Target, alanine acetyltransferase from Dictyobacter vulcani: MNVIETDRLILRHLTTEDGAFLLALMNDPSWLQFIGDNGVRTLEDACTYIVSGPVAMYARVGFGLYLTALKEDHTPIGICGLIKRESLEDVDIGFAFLSQFWSPGYAYESASAVIAHGRQVLGLQRIVANHLTR

Starting binder, a nanobody: QVQLQESGGGLVQAGGSLRLSCAASGTIDSDYSTGWYRQAPGKERELVASIAKNGSTNYADSVKGRFTISRDNAKNTVYLQMNSLKPEDTAVYYCAVIDILGGLSSRRQDYWGQGTQVTVSS

The target site spans a helical face (Thr48 to Arg60), hydrophobic residues such as Trp31, Ile35 and Ile83, and a largely polar stretch from Lys84 to Asp92. Numbering is sequential along each chain and follows no antibody scheme. All structures and binding outcomes here are computed predictions, not assay results.

## Candidate 1: G103F

Binder Gly103, in CDR3, grazes target Ile35. What verdict would you give G103F for binding?

Prediction: Unfavourable; binding drops sharply. The variant has no reliable pose, so contacts cannot explain the loss. The loop may need glycine's small size or flexibility.

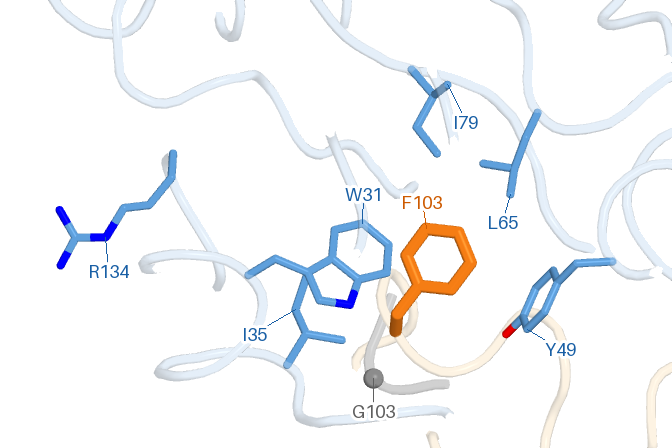
G103F near target Trp31 and Ile35, with the old residue gray, the new orange and the target's blue. These views use one predicted model apiece and draw its polar contacts as dashes; the text goes by what most predictions agree on, which may be fewer bonds.

## Candidate 2: I100K

Binder Ile100, in CDR3, rests against target Ser52. Does I100K outperform the running best?

Prediction: No, they perform alike. Lys100 hydrogen-bonds to target Asn38 through its backbone, which requires no lysine side chain. The starting design stays.

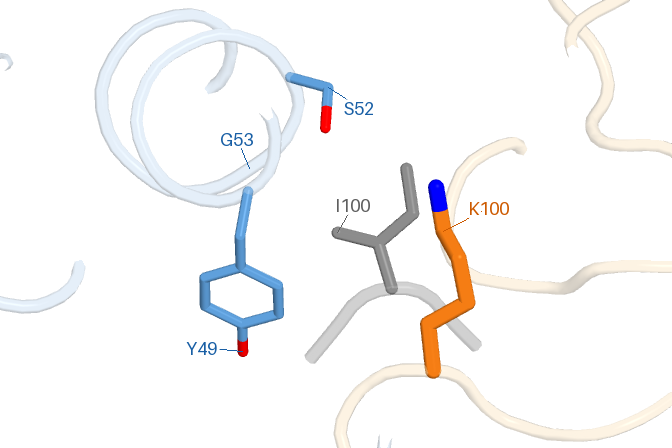
I100K beside target Tyr49, Ser52 and Gly53.

## Candidate 3: L101F

Binder Leu101, in CDR3, lies against target Gly53 and Ile83. Is there any binding benefit from L101F?

Prediction: Yes, a predicted benefit. Phe101 keeps both contacts and adds target Met57 and Leu65, so the ring probably fills a hydrophobic pocket more fully. Several polar contacts shift elsewhere, and L101F joins the running best.

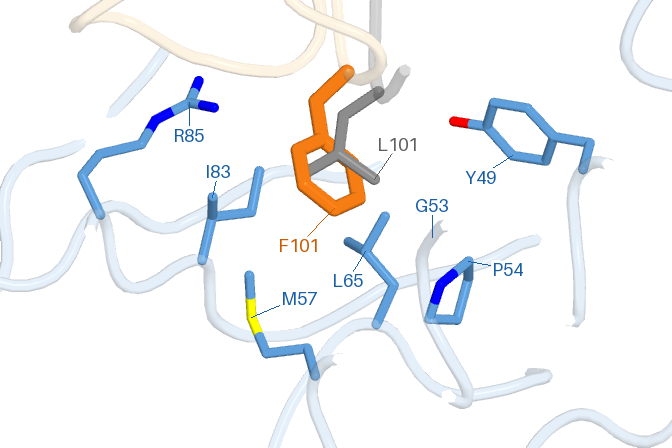
L101F among target Gly53, Met57, Leu65 and Ile83.

## Candidate 4: G103F

With Phe101 in place, binder Gly103 shares a backbone-to-backbone hydrogen bond with target Ile35. How does G103F change binding now?

Prediction: It erodes binding severely, and again no dependable pose emerges. A bulky ring may prevent the two backbones from approaching closely. Glycine stays.

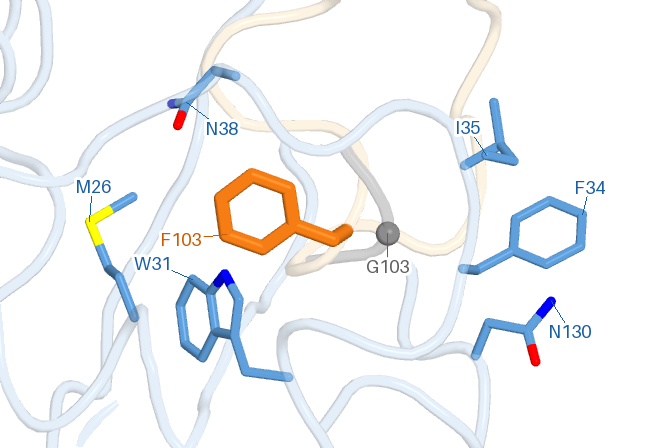
G103F near target Trp31, Phe34 and Ile35.

## Candidate 5: D31N/D99S

Binder Asp31 (CDR1) and Asp99 (CDR3) form salt bridges with target Arg60 and Arg85, respectively. What is your verdict on D31N/D99S?

Prediction: Strongly unfavourable; binding falls, and the variant cannot be placed with confidence. Removing both negative charges opposite the arginines is a plausible cause, though neither edit can be blamed alone.

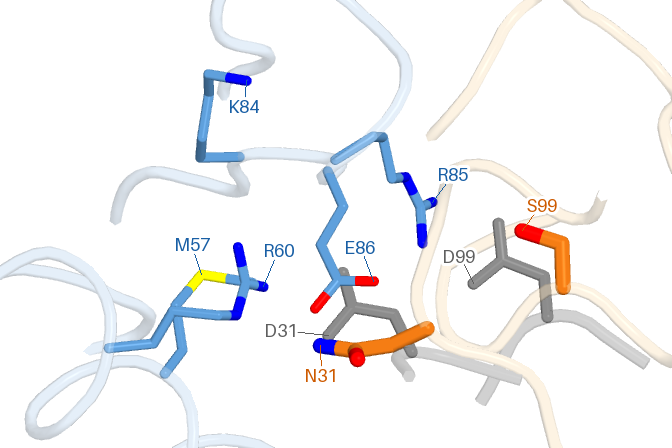
D31N/D99S laid onto the earlier design's pose, near target Arg60 and Arg85.

## Candidate 6: A52T

Binder Ala52, in CDR2, only brushes target Ser52. Does A52T outperform the running best?

Prediction: No, they perform alike. Threonine settles against target Ser52, but apparently adds too little surface to matter. Alanine stays.

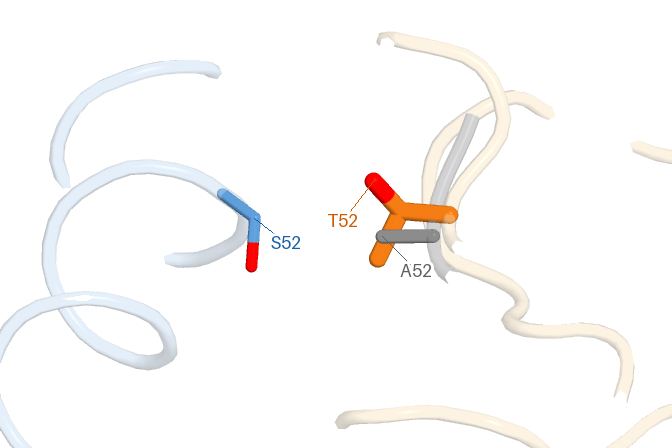
A52T beside target Ser52.

## Candidate 7: A52F

Binder Ala52 still makes only glancing contact with target Ser52. Does A52F bring any binding benefit?

Prediction: Yes, a benefit is expected. Phe52 packs against target Thr48 and Ser52, and binder Asn54 gains a hydrogen bond to that serine. The ring seems to cover helix surface that alanine and threonine cannot reach. A52F is carried forward.

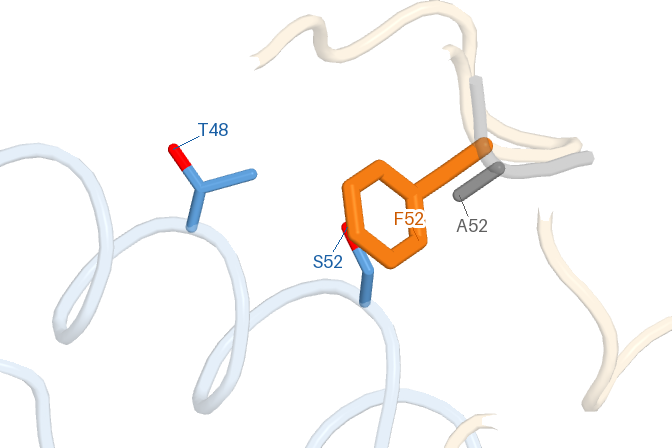
A52F beside target Thr48 and Ser52.

## Candidate 8: D31L

In the running best, binder Asp31 lies against target Arg85 and forms a salt bridge with it. How does D31L change binding?

Prediction: It erodes binding. Leu31 still touches the arginine but cannot pair with its charge. This suggests that the charge matters, which also fits the D31N/D99S result.

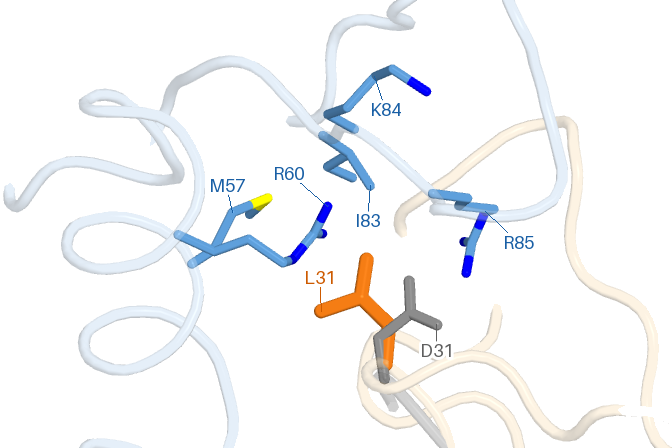
D31L near target Arg60 and Arg85.

## Candidate 9: S30G

Binder Ser30, in CDR1, hydrogen-bonds to target Glu86 through both backbone and side chain. What verdict would you give S30G?

Prediction: Unfavourable; binding goes down. Gly30 hardly meets the glutamate, and CDR3 loses hydrogen bonds to target Asn38 and Asp92, despite gaining a salt bridge to the latter. Losing the hydroxyl and loosening the backbone probably both hurt.

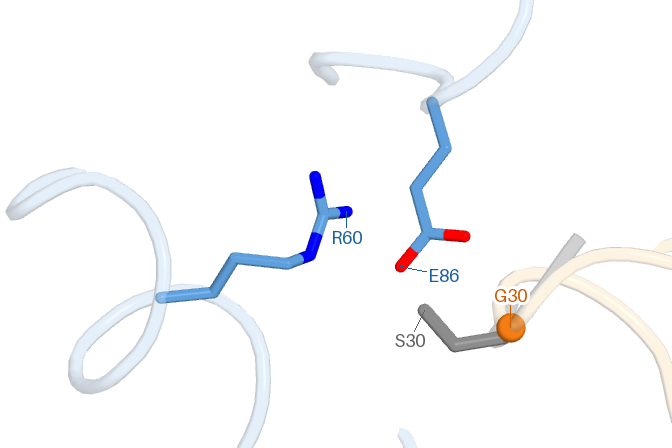
S30G near target Arg60 and Glu86.

## Candidate 10: D29N

Binder Asp29, in CDR1, hydrogen-bonds to target Ser87 and sits against the like-charged target Glu86. Does D29N outperform the running best?

Prediction: No, the two are about level. Asn29 still touches the glutamate but loses the bonds to the serine. Relief from repulsion may offset that loss. Aspartate stays.

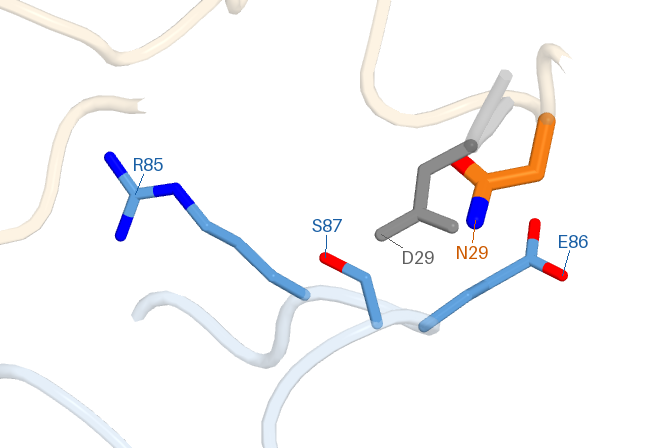
D29N beside target Glu86 and Ser87.

## Candidate 11: D29T/T57H

Binder Asp29 contacts target Glu86 and Ser87, while binder Thr57, in CDR2, has no lasting partner. Is there any binding benefit from D29T/T57H?

Prediction: No benefit, no harm. Thr29 keeps only the glutamate contact, and His57 skims target Thr48. Position 29 may again trade hydrogen bonds for less repulsion, though the edits are not tested separately. Neither is kept.

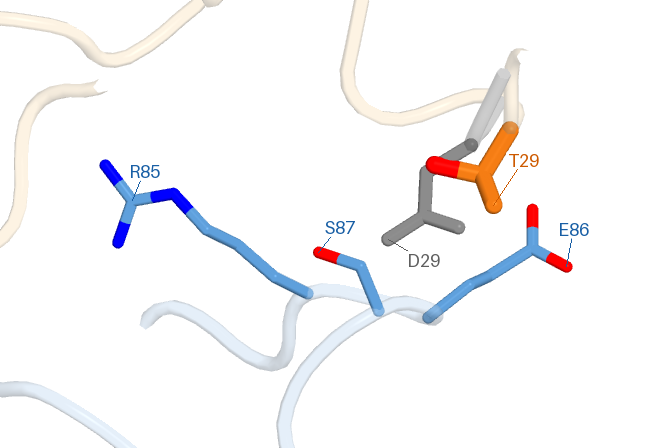
D29T beside target Arg85, Glu86 and Ser87.

## Candidate 12: F101L

Binder Phe101 contacts target Gly53, Met57, Leu65 and Ile83. Briefly, what does the reversal F101L do to binding?

Prediction: It erodes binding. Of those four partners, leucine keeps only Ile83, and CDR3 also loses polar contacts with target Asp90 and Asp92. The smaller side chain probably leaves the pocket underfilled.

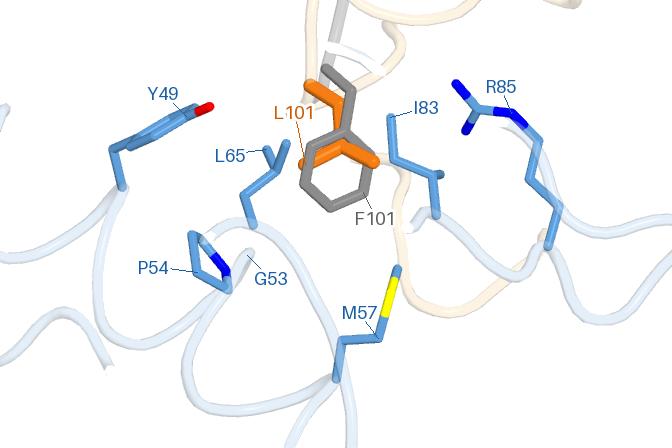
F101L among target Gly53, Met57, Leu65 and Ile83.

## Candidate 13: N54L

Binder Asn54, in CDR2, hydrogen-bonds to target Ser52. What is your verdict on N54L?

Prediction: Neutral; binding is flat. Leu54 exchanges the bond for faint contact with target Val51 and Ala56, suggesting that neither interaction is decisive. Asparagine stays.

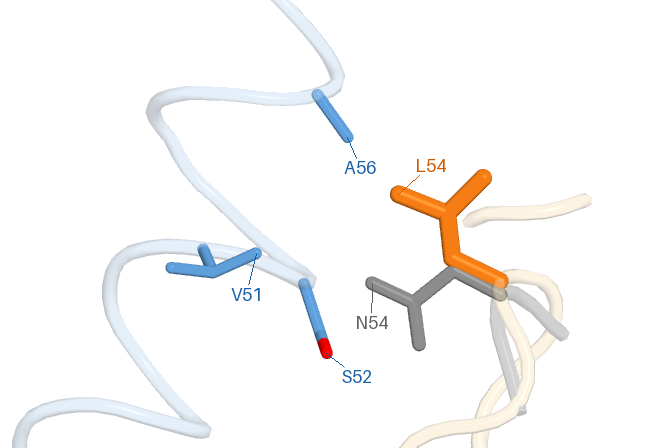
N54L near target Val51, Ser52 and Ala56.

## Candidate 14: S56Y

Binder Ser56, in CDR2, lightly touches target Thr48 and Ser52. Does S56Y outperform the running best?

Prediction: Yes, it outperforms. Tyr56 lies against target Thr48 and Val51, where its broad ring probably buries methyl groups that serine leaves exposed. S56Y joins L101F and A52F in the running best.

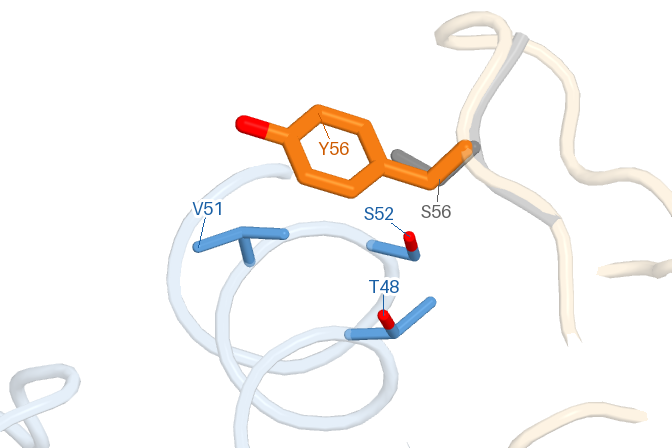
S56Y beside target Thr48, Val51 and Ser52.

## Candidate 15: F52L

Binder Phe52 covers target Thr48 and Ser52. Is there any binding benefit from F52L?

Prediction: None; it is a liability. Leu52 scarcely reaches the serine, and binder Asn54 and Ile100 also lose packing against the helix. With alanine and threonine falling short too, this position appears to favor a large, flat side chain.

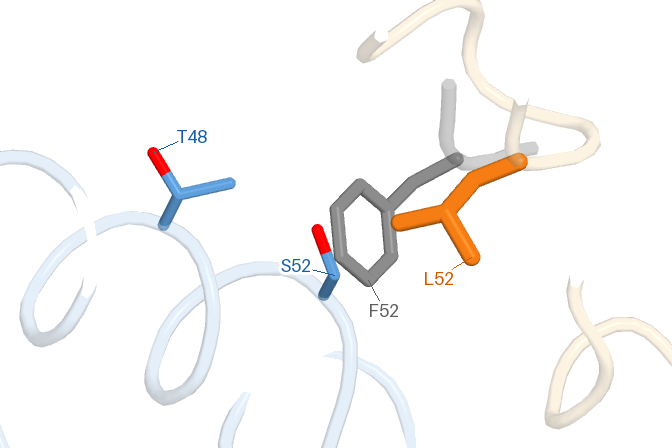
F52L beside target Thr48 and Ser52.

## Candidate 16: F101L

With Tyr56 present, binder Phe101 touches target Gly53, Pro54, Met57, Leu65 and Ile83. How does F101L change binding in this setting?

Prediction: It erodes binding again. Leucine retains only target Ile83, and the added CDR2 packing apparently cannot substitute for the ring. Phenylalanine stays.

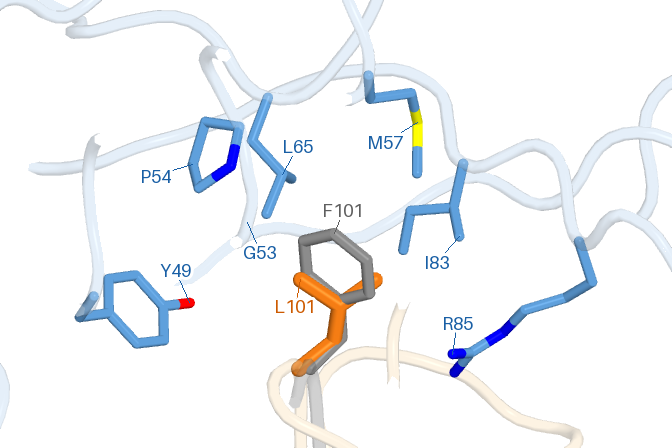
F101L among target Pro54, Met57, Leu65 and Ile83.

## Candidate 17: K53F/G102D

Binder Lys53, in CDR2, makes no persistent target contact, and binder Gly102, in CDR3, grazes target Ile35. What verdict would you give K53F/G102D?

Prediction: Favourable; binding goes up, and both edits are kept. Phe53 finds no stable partner, and Asp102 only brushes target Ile35 and Arg85. That arginine gains a hydrogen bond to the backbone of binder Phe101 but loses its salt bridge with binder Asp31. A more negative binder may suit the nearby arginines, but the contacts do not clearly explain the gain, and neither edit can take sole credit.

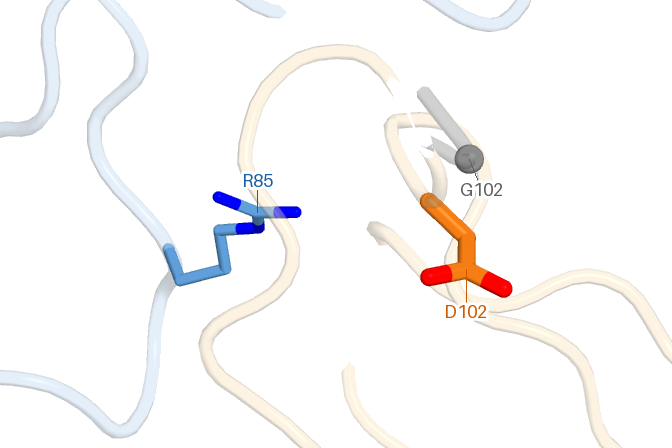
G102D near target Arg85.

## The resulting design

The best design overall carries A52F/K53F/S56Y/L101F/G102D. It is predicted to bind far better than the start, with a confidently modelled interface.

Its sequence: QVQLQESGGGLVQAGGSLRLSCAASGTIDSDYSTGWYRQAPGKERELVASIFFNGYTNYADSVKGRFTISRDNAKNTVYLQMNSLKPEDTAVYYCAVIDIFDGLSSRRQDYWGQGTQVTVSS

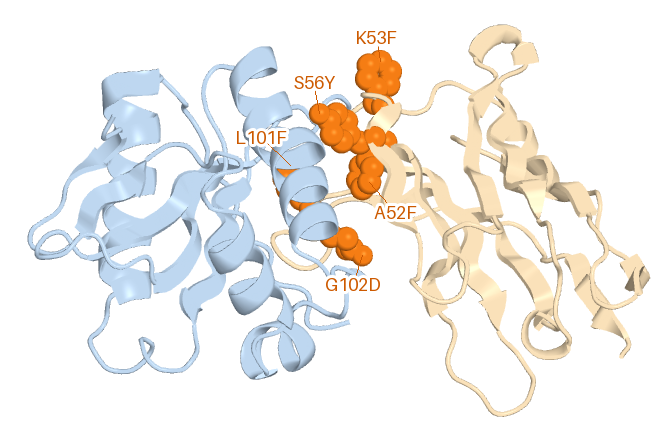
The whole final complex, with the target pale blue, the binder pale orange and side chains that differ from the start as orange spheres.

## What this target wants

The predictions favor aromatic side chains at three binder positions. Phe101 occupies the pocket lined by target Gly53, Met57, Leu65 and Ile83, while Phe52 and Tyr56 cover the helix at target Thr48, Val51 and Ser52. Phe53 and Asp102 in the binder are supported only as a pair.

On the polar side, the predictions favor binder Ser30 for hydrogen bonding to target Glu86, and acidic residues facing target Arg60 and Arg85. Binder Asp31 has direct support, whereas Asp99 is tested only alongside it. Binder Leu104 meets target Trp31, Ile35 and Ile79, and binder Ser105 and Arg107 engage target Asp92, though no edit tests these three.

The changes to avoid in the binder are phenylalanine in place of Gly103, leucine at 31, 52 or 101, glycine at 30, and neutralizing Asp31 and Asp99 together. The edits tried at 29, 54, 57 and 100 leave predicted binding about the same.